# Antibody Fv design against ribosomal protein uS8

This site on bacterial small ribosomal subunit protein uS8 asks a binder to handle charged, polar and nonpolar groups side by side. Its helices mix lysine, glutamate and glutamine with alanine and methionine, its strands carry valine and leucine, and a loop presents serine and histidine. The problem is to cover the nonpolar surface without stranding polar groups away from water or a partner.

Target sequence: MMTDPIADMLTRIRNAHLALHKEVSVPSSKMKEAIAAILKQEGYVDDVTVEDRNINIQLKYFKGKPAIEGLKRMSKPGRRVYVGAHEIPRVQNGLGICILSTSHGVLAGDKAHQMKVGGELLCEIW

Starting Fv: VH: QVQLVQSGAEVKKPGASVKVSCKAFGYSFTYYVIHWVRQAPGQGLEWVGWIDPKNGDTNYAQKFQGRVTMTRDTSISTAYMELSRLRSDDTAVYYCARIWDALYDLGIWGQGTMVTVSS VL: DIQMTQSPSSVSASVGDRVTIACRASESVGIYLNWYQQRPGKAPQLLIYAALFLQSGVPSRFSGSGSGTDFTLTINSLQPEDFATYYCQQSYGLSLTFGGGTKLEIK

Structure prediction before any mutation:
């Protein structure tokens, strides 16, 4: 198993965008599926499908530029980052999102804040 | 190996209370919220509420606000749901359930506890 | 609370048929939509989460689609074990709500 499967997913998305690819494939897991679903929900990607145990993400471009401007891995194996509900970051002053792993499941930061629940800060997207 | 095991069936009269237990096995009890869902005979599923075992926080469906109390005992990895002022239409199977790893989906269910309210 | 409406309330079908079950939310729930299968006398079992992902061990003949307010569960080539009741459930709101269920009956 690779040491940070979430970092791998984010890197594959970043590299695919830099190469202006229409889609990117990542090995499936429940955590990665949740992250991909949130990216679709928040309008960062066009579509998400699962085929043959891979997640296939249709990348979104606006006027020739990637809809995802940046991706940052926060909590890492060996150095986990946890936040309480009142410490959930406002990514790019509310123009971006963060994704948390909580006792209620994987949530976008604004939903976690609405539920008054904190957790492990997985990544930030803008 | 992850399992939720519930207490046995209960028969109660209207106006009484019932307390159903849900014991967790195979995982760290405080890592995941416990949901309670009920199902009247021949009817659909109805969410009652949740409890976070880590801190005891709860959220109850509006219908049950004021009649339901959810608690837990972390020393024995057990969650409880108590429903008071029982009515005949509270007759149902009561389930506890938990998310399956990382997603907001009820992937793990207890076996259910039948509560019958009759005069 | 977000109301979840399932249709049809029951459907009669034969082994080998394709069945589609609809679920509609009273307001957008995004991708926060799950599907459960319940056999008589048993607890519900998760089939599909986040509208489209199959739970471990669920046969590929099951699929989910939709987002927002309109969702579909499709079962291709029904098998004898698929005759059960199916529920959708939203987890977007602070309160979870279930659809009324769709009973899938043989013939």
């Amino acid at each position: 198993m690779m040491t940070d499967p979430i970092a791998d997913m984010l890197t594959r998305i970043r590299n695919a965008h830099l190469a202006l690819h229409k889609e990117v494939s990542v090995p499936s897991s429940k955590m990665k599926e949740a992250i991909a679903a949130i990216l679709k929900q928040e309008g960062y990607v066009d579509d998400v499908t699962v085929e043959d145990r891979n997640i296939n993400i249709q990348l979104k471009y606006f006027k020739g530029k990637p809809a995802i401007e940046g991706l940052k891995r926060m909590s890492k194996p060996g150095r986990r980052v946890y936040v309480g509900a009142h410490e959930i970051p406002r990514v790019q002053n509310g123009l971006g999102i963060c994704i948390l792993s909580t006792s209620h499941g994987v949530l976008a930061g604004d939903k976690a804040h609405q539920m008054k629940v904190g957790g492990e800060l997985l990544c930030e997207i803008w | 190996q992850v399992q939720l095991v519930q207490s046995g069936a209960e028969v109660k009269k209207p106006g009484a209370s019932v307390k159903v237990s849900c014991k967790a096995f195979g995982y760290s009890f405080t890592y995941y919220v416990i949901h309670w869902v009920r199902q009247a005979p021949g009817q659909g599923l109805e969410w009652v509420g949740w409890i976070d075992p880590k801190n005891g926080d709860t959220n109850y469906a509006q219908k049950f606000q004021g009649r339901v109390t959810m608690t837990r005992d972390t020393s024995i990895s057990t969650a409880y749901m108590e429903l008071s002022r029982l009515r005949s239409d509270d007759t149902a199977v009561y389930y506890c359930a938990r998310i399956w790893d990382a997603l907001y989906d009820l992937g793990i269910w207890g076996q259910g506890t039948m509560v019958t309210v009759s005069s | 609370d977000i109301q979840m409406t399932q249709s049809p309330s029951s459907v009669s079908a034969s082994v080998g048929d394709r069945v589609t079950i609809a679920c509609r939310a009273s307001e957008s729930v995004g991708i926060y939509l799950n599907w459960y299968q319940q056999r008589p006398g048993k607890a519900p079992q998760l089939l599909i989460y986040a509208a489209l992902f199959l739970q471990s061990g669920v046969p590929s003949r099951f699929s989910g689609s939709g987002s927002g307010t309109d969702f579909t569960l499709t079962i291709n080539s029904l098998q004898p074990e698929d005759f059960a009741t199916y529920y959708c459930q939203q987890s977007y709101g602070l309160s979870l709500t279930f659809g009324g269920g769709t009973k899938l009956e043989i013939k």

All structures and effects on binding here are computed by a structure prediction model, so they are plausible guesses rather than measurements.

Numbering runs sequentially along each chain and follows no antibody scheme. Binder residues are marked VH or VL, and numbered residues without that mark belong to the target. A script chooses the edits, and each variant is built on and compared with the best design so far, called the working design.

Variant 1. VH K54D is predicted to be deleterious. This CDR-H2 position has no lasting contact with the target as either lysine or aspartate, so the contacts do not explain the cost of reversing its charge. The starting Fv remains the working design.

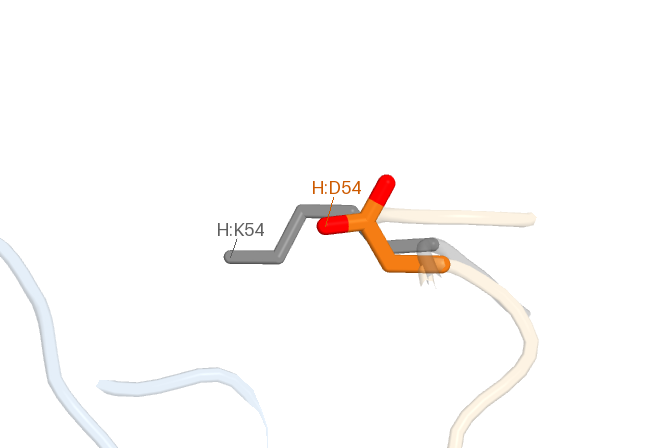
VH K54D, with no target residue near enough to draw; close-ups show the old side chain in gray, the new one in orange and target residues in blue. Dashes in these pictures mark polar contacts in a single prediction; only those that persist from model to model count as bonds in the text.

Variant 2. VH V33E/VL G30Y is predicted to be severely damaging. In the working design, VH Val33 in CDR-H1 lies against Ser103 and His104 and shares a backbone hydrogen bond with Ser103, while VL Gly30 in CDR-L1 grazes Gln41. The variant cannot be placed reliably on the target. Burying a carboxylate against the target loop could be costly, but the tyrosine may also contribute.

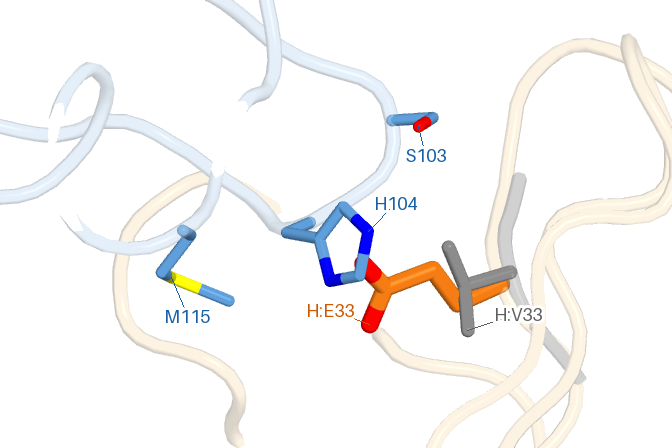
VH V33E, laid onto the earlier design's pose, with target Ser103, His104 and Met115.

Variant 3. VL Y32D is predicted to be neutral. The CDR-L1 tyrosine rests against Lys111, whereas the aspartate hydrogen-bonds to Gln41. VL Ile31 gains packing with Lys40 and VL Tyr49 with Glu33, while VH Trp100 leaves Lys30. Gains and losses seem to balance, and the edit is not kept.

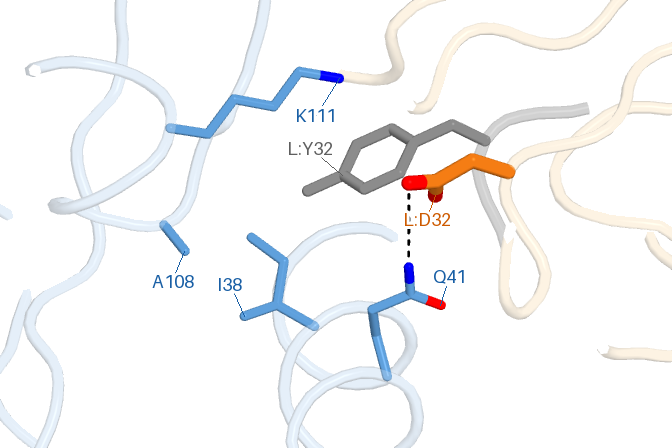
VL Y32D with target Ile38, Gln41, Ala108 and Lys111.

Variant 4. For VL G30I/L94I, the predicted effect is damaging. VL Ile30 now lies against Gln41, but VL Ile94 in CDR-L3 loses the leucine's hold on Gln114 and Met115. VL Tyr32 trades Lys111 for a hydrogen bond to Gln41, and the backbones of VL Ile31 and VL Ser91 lose their bonds to Gln41 and Lys111, respectively. Isoleucine branches closer to the backbone than leucine and may fit this helix less well, though either edit could be responsible.

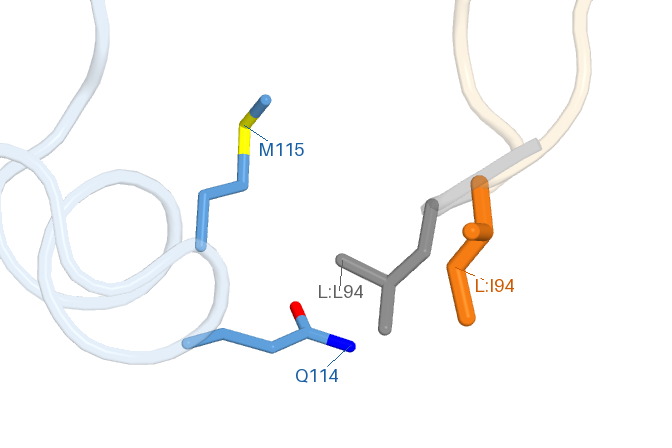
VL L94I with target Gln114 and Met115.

Variant 5. VH Y32D/VL S91L is predicted to be strongly deleterious. Beforehand, VH Tyr32 in CDR-H1 only brushes Ser103, and VL Ser91 in CDR-L3 bonds to Lys111 through its backbone. No trustworthy arrangement emerges for the variant, so its contacts are unknown. Either original side chain might help support the shape of its loop.

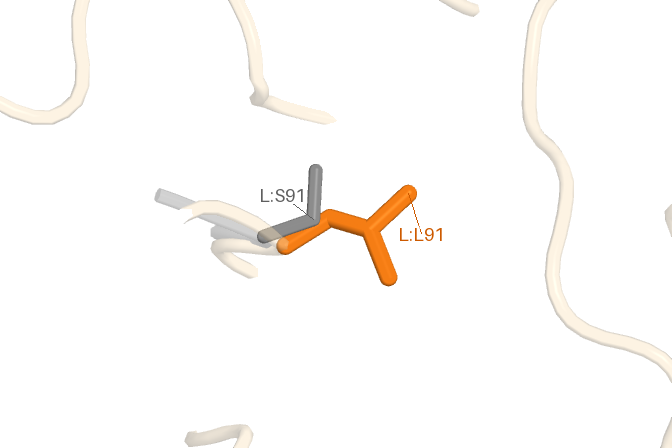
VL S91L, with no target residue near enough to draw.

Variant 6. VH L103Q is predicted to be beneficial. The CDR-H3 leucine touches Lys30 and Ala34, and the glutamine keeps only Ala34. Lys30 parts from VH Trp100 and switches its hydrogen bond from VL Gln55 to VL Tyr49, while VH Tyr104 gains packing with Lys111 and VL Ile31 with Gln41. An amide may suit the charged surroundings of Lys30 and Glu33 better than leucine does, letting its neighbours resettle. This variant becomes the working design.

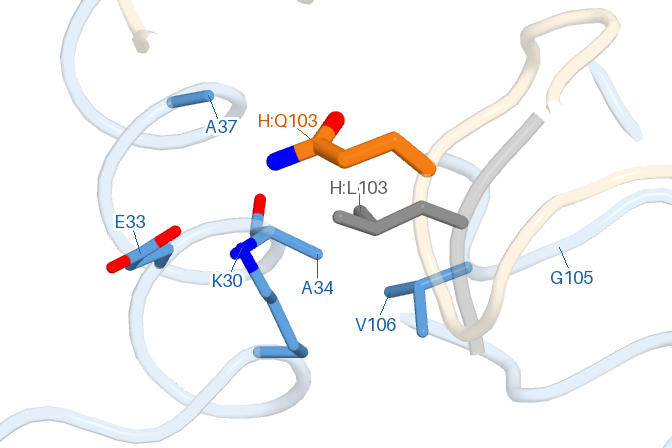
VH L103Q with target Lys30, Glu33, Ala34, Ala37 and Val106.

Variant 7. VH I99F is predicted to be highly damaging. The CDR-H3 isoleucine contacts His104, and the phenylalanine spreads across Ser103, His104 and Gly105. VH Ala102 gains Met31, but VL Ser91 loses its backbone bond to Lys111 and VL Leu94 leaves Gln114. The larger ring may shift the Fv, buying local contact at the expense of CDR-L3.

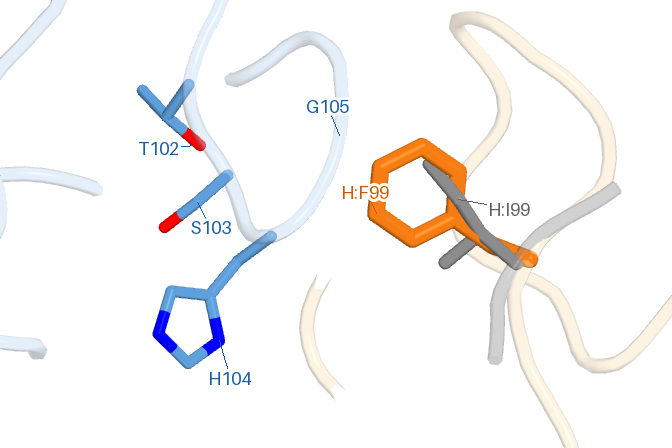
VH I99F with target Thr102, Ser103, His104 and Gly105.

Variant 8. The prediction for VH Y104W/VL A50M is strongly deleterious. VH Tyr104 in CDR-H3 spans His104, Leu107, Lys111 and Met115, whereas tryptophan moves to Ile38 and Val106 and bonds to the latter's backbone. In CDR-L2, VL Ala50 hardly reaches Ala37, while methionine covers Glu33, Ala34 and Ala37. VL Gln55 regains Lys30, but VH Ile99, VH Ala102 and VH Gln103 lose packing. The added bulk appears to unseat CDR-H3, with neither edit tested alone.

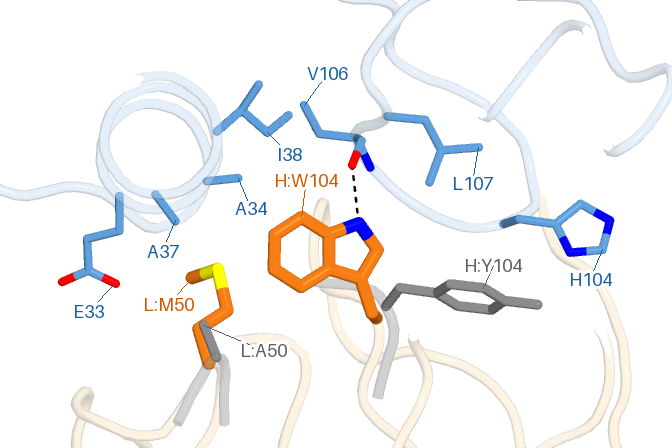
VH Y104W/VL A50M with target Glu33, Ala34, Ala37, Ile38, His104, Val106 and Leu107.

Variant 9. VL Y32H is predicted to be severely damaging. The tyrosine by now lies against both Gln41 and Lys111. Histidine makes no stable contact, and VH Tyr104 also loses Lys111. Since aspartate is tolerated in the starting background, where it bonds to Gln41, this position may need some engagement with the target more than it needs a ring.

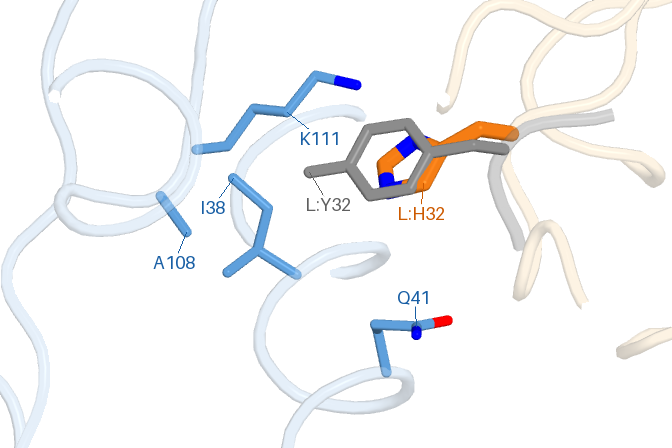
VL Y32H with target Ile38, Gln41, Ala108 and Lys111.

Variant 10. VH V33A/VL I31L is predicted to be advantageous. VH Ala33 preserves valine's backbone bond to Ser103 and its packing with Ser103 and His104, so a methyl group seems sufficient. VL Leu31 in CDR-L1 keeps the backbone bond to Gln41 but shifts its side chain from Ala37 and Gln41 to Lys40, whose methylene groups offer a nonpolar surface. The edits' shares cannot be separated, and both enter the working design.

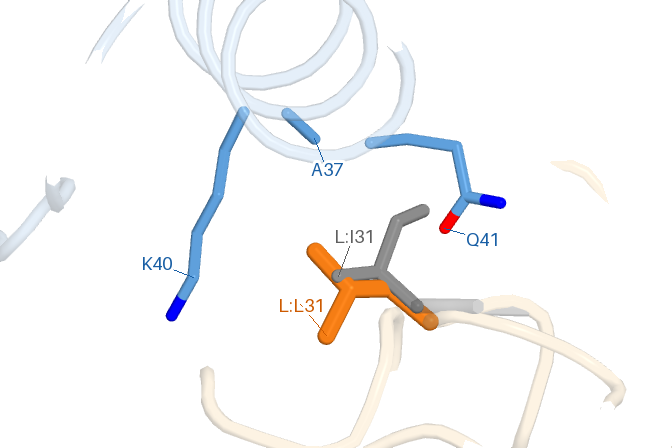
VL I31L with target Ala37, Lys40 and Gln41.

Variant 11. VH Y31D/W100P is predicted to be highly deleterious. VH position 31 in CDR-H1 only skims Ser103 before and after, and VH position 100 has no persistent contact in either form. Elsewhere, VH Asp101 and VL Tyr49 lose Lys30 and VH Gln103 loses Ala34, while VL Gln55 gains Lys30 and VL Leu31 gains Ala37. Proline restricts the backbone and may distort CDR-H3, although this pair does not isolate it.

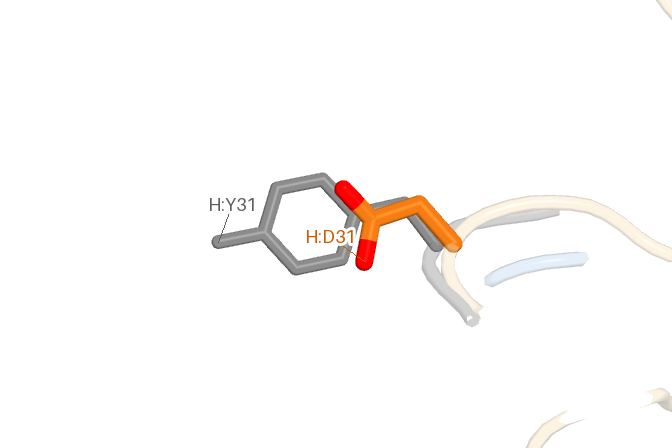
VH Y31D, with no target residue near enough to draw.

Variant 12. VH Y31D/VL F53L is predicted to be tolerated, with little change. VH Asp31 skims Ser103 as the tyrosine does. In CDR-L2, VL Phe53 covers Val48 and Val50, and leucine retains Val50, which may be enough nonpolar cover. The result also makes proline the likelier culprit in variant 11. Neither edit is carried forward.

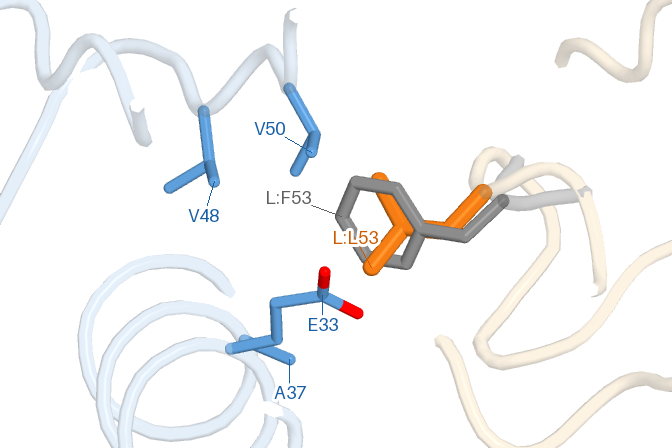
VL F53L with target Glu33, Ala37, Val48 and Val50.

Variant 13. For VH Q103L/VL L31I, the predicted effect is severely damaging. These reversions leave VH V33A as the only change from the start. VH Leu103 still touches Ala34, and VL Ile31 returns from Lys40 to Ala37 and Gln41. VL Phe53 gains Glu33, while VH Tyr104 loses Leu107. The contact shifts look modest for so large a cost, but the result supports keeping VH Gln103 and VL Leu31 together.

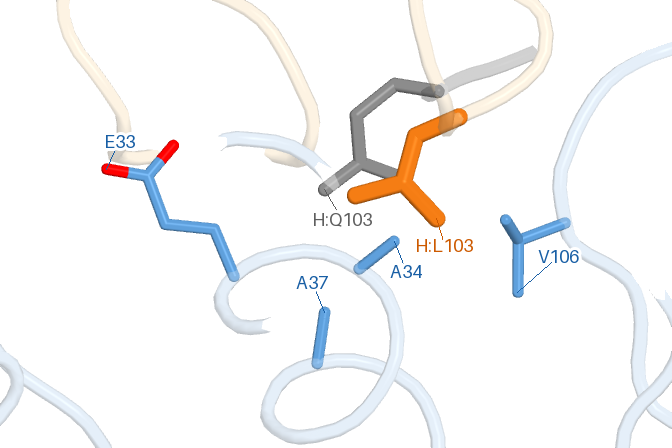
VH Q103L with target Glu33, Ala34, Ala37 and Val106.

Variant 14. VL G30E/F53Y is predicted to be neutral. Where glycine scarcely meets Gln41, VL Glu30 lies against it and forms a hydrogen bond. VL Tyr53 stays on Val50 and replaces packing against Val48 with a bond to its backbone. Such bonds may only repay the cost of taking polar groups out of water. The working design is unchanged.

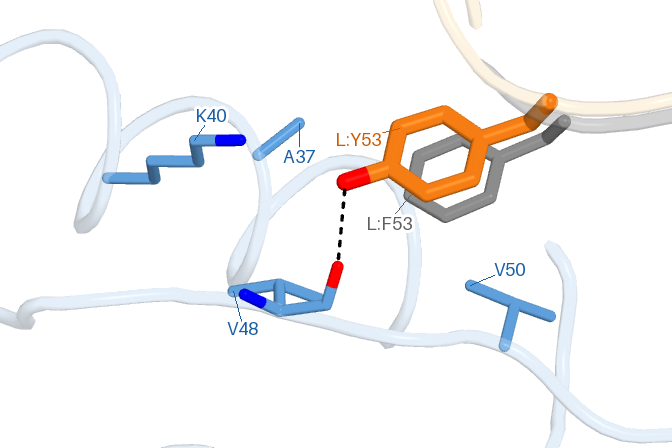
VL F53Y with target Ala37, Lys40, Val48 and Val50.

Variant 15. VL L31Y is predicted to be deleterious. Tyrosine keeps leucine's contact with Lys40 and the backbone bond to Gln41, and adds packing against Gln41. The contacts do not account for the setback, though a rigid ring may fit beside this helix less comfortably.

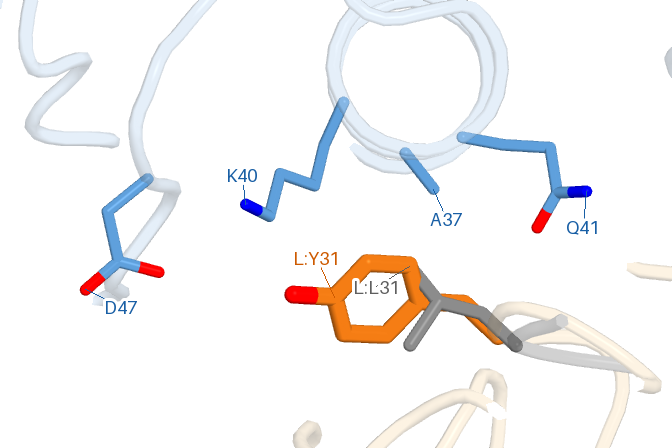
VL L31Y with target Ala37, Lys40, Gln41 and Asp47.

Variant 16. The prediction for VH I99L/VL L94K is highly damaging. VH Leu99 touches His104 as isoleucine does, but VL Lys94 exchanges packing with Gln114 and Met115 for a glancing contact with Gln114. New packing of VL Leu31 with Ala37 and VL Tyr49 with Lys30 does not compensate. Losing nonpolar cover on Met115 would also fit variant 4, although both variants carry a second edit.

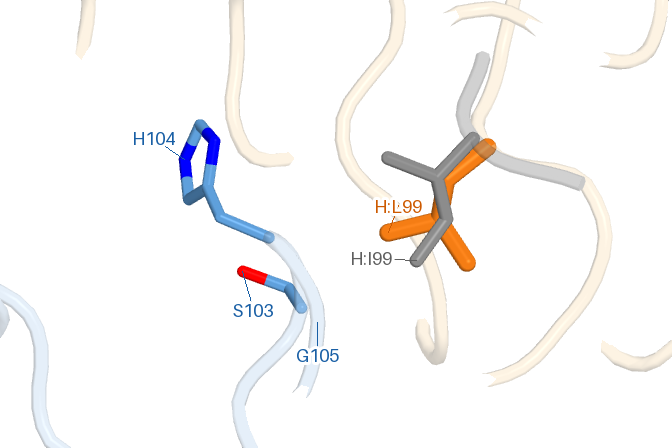
VH I99L with target Ser103, His104 and Gly105.

Variant 17. VH H35V is predicted to be strongly deleterious. The CDR-H1 histidine only grazes His104, and valine has no lasting contact. Yet CDR-H3 slips: the backbone bond with Val106 passes from VH Ala102 to VH Asp101, VH Trp100 replaces VH Ala102 against Lys30, and VH Gln103 moves from Ala34 to Leu107. VH His35 probably helps hold that loop in register.

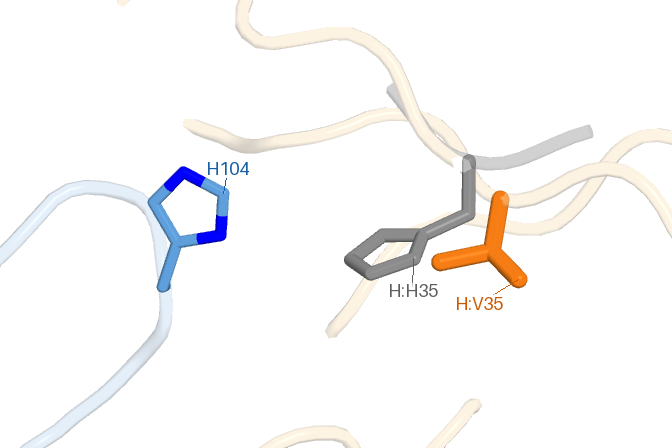
VH H35V with target His104.

The best design overall is variant 10, carrying VH V33A/L103Q and VL I31L. Together these edits are predicted to be strongly advantageous over the start, and the interface is modelled with confidence.

Final Fv: VH: QVQLVQSGAEVKKPGASVKVSCKAFGYSFTYYAIHWVRQAPGQGLEWVGWIDPKNGDTNYAQKFQGRVTMTRDTSISTAYMELSRLRSDDTAVYYCARIWDAQYDLGIWGQGTMVTVSS VL: DIQMTQSPSSVSASVGDRVTIACRASESVGLYLNWYQQRPGKAPQLLIYAALFLQSGVPSRFSGSGSGTDFTLTINSLQPEDFATYYCQQSYGLSLTFGGGTKLEIK

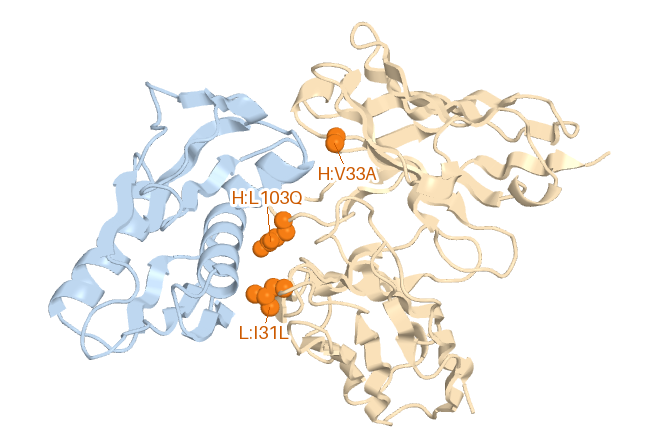
The whole final complex, with the target in pale blue, the binder in pale orange and side chains that differ from the start as orange spheres.

On VH, the predictions favor a close fit around target Ser103 and His104: a small nonpolar residue at VH position 33, packing from VH Trp50 and VH Ile99, and a hydrogen bond from VH Asp52. They favor a CDR-H3 that pairs the VH Ala102 backbone with Val106, sets polar VH Gln103 against Ala34, and lets aromatic VH Tyr104 span His104, Leu107, Lys111 and Met115.

On VL, they favor aliphatic VL Leu31 against Lys40 and VL Leu94 against Gln114 and Met115, with VL Tyr32 engaging Gln41 and Lys111. Framework VL Tyr49 bonds to Lys30 and Glu33, and the backbones of VL Ser91 and VL Tyr92 bond to Lys111. VL position 53 appears more permissive, with phenylalanine, leucine and tyrosine all covering Val50.

The predictions disfavor phenylalanine at VH position 99, tyrosine at VL position 31 and histidine at VL position 32. Paired edits also suggest avoiding charge at VH position 33 or VL position 94, and proline or extra bulk around CDR-H3. VH His35 and VH Lys54 appear worth keeping despite having little or no contact with the target.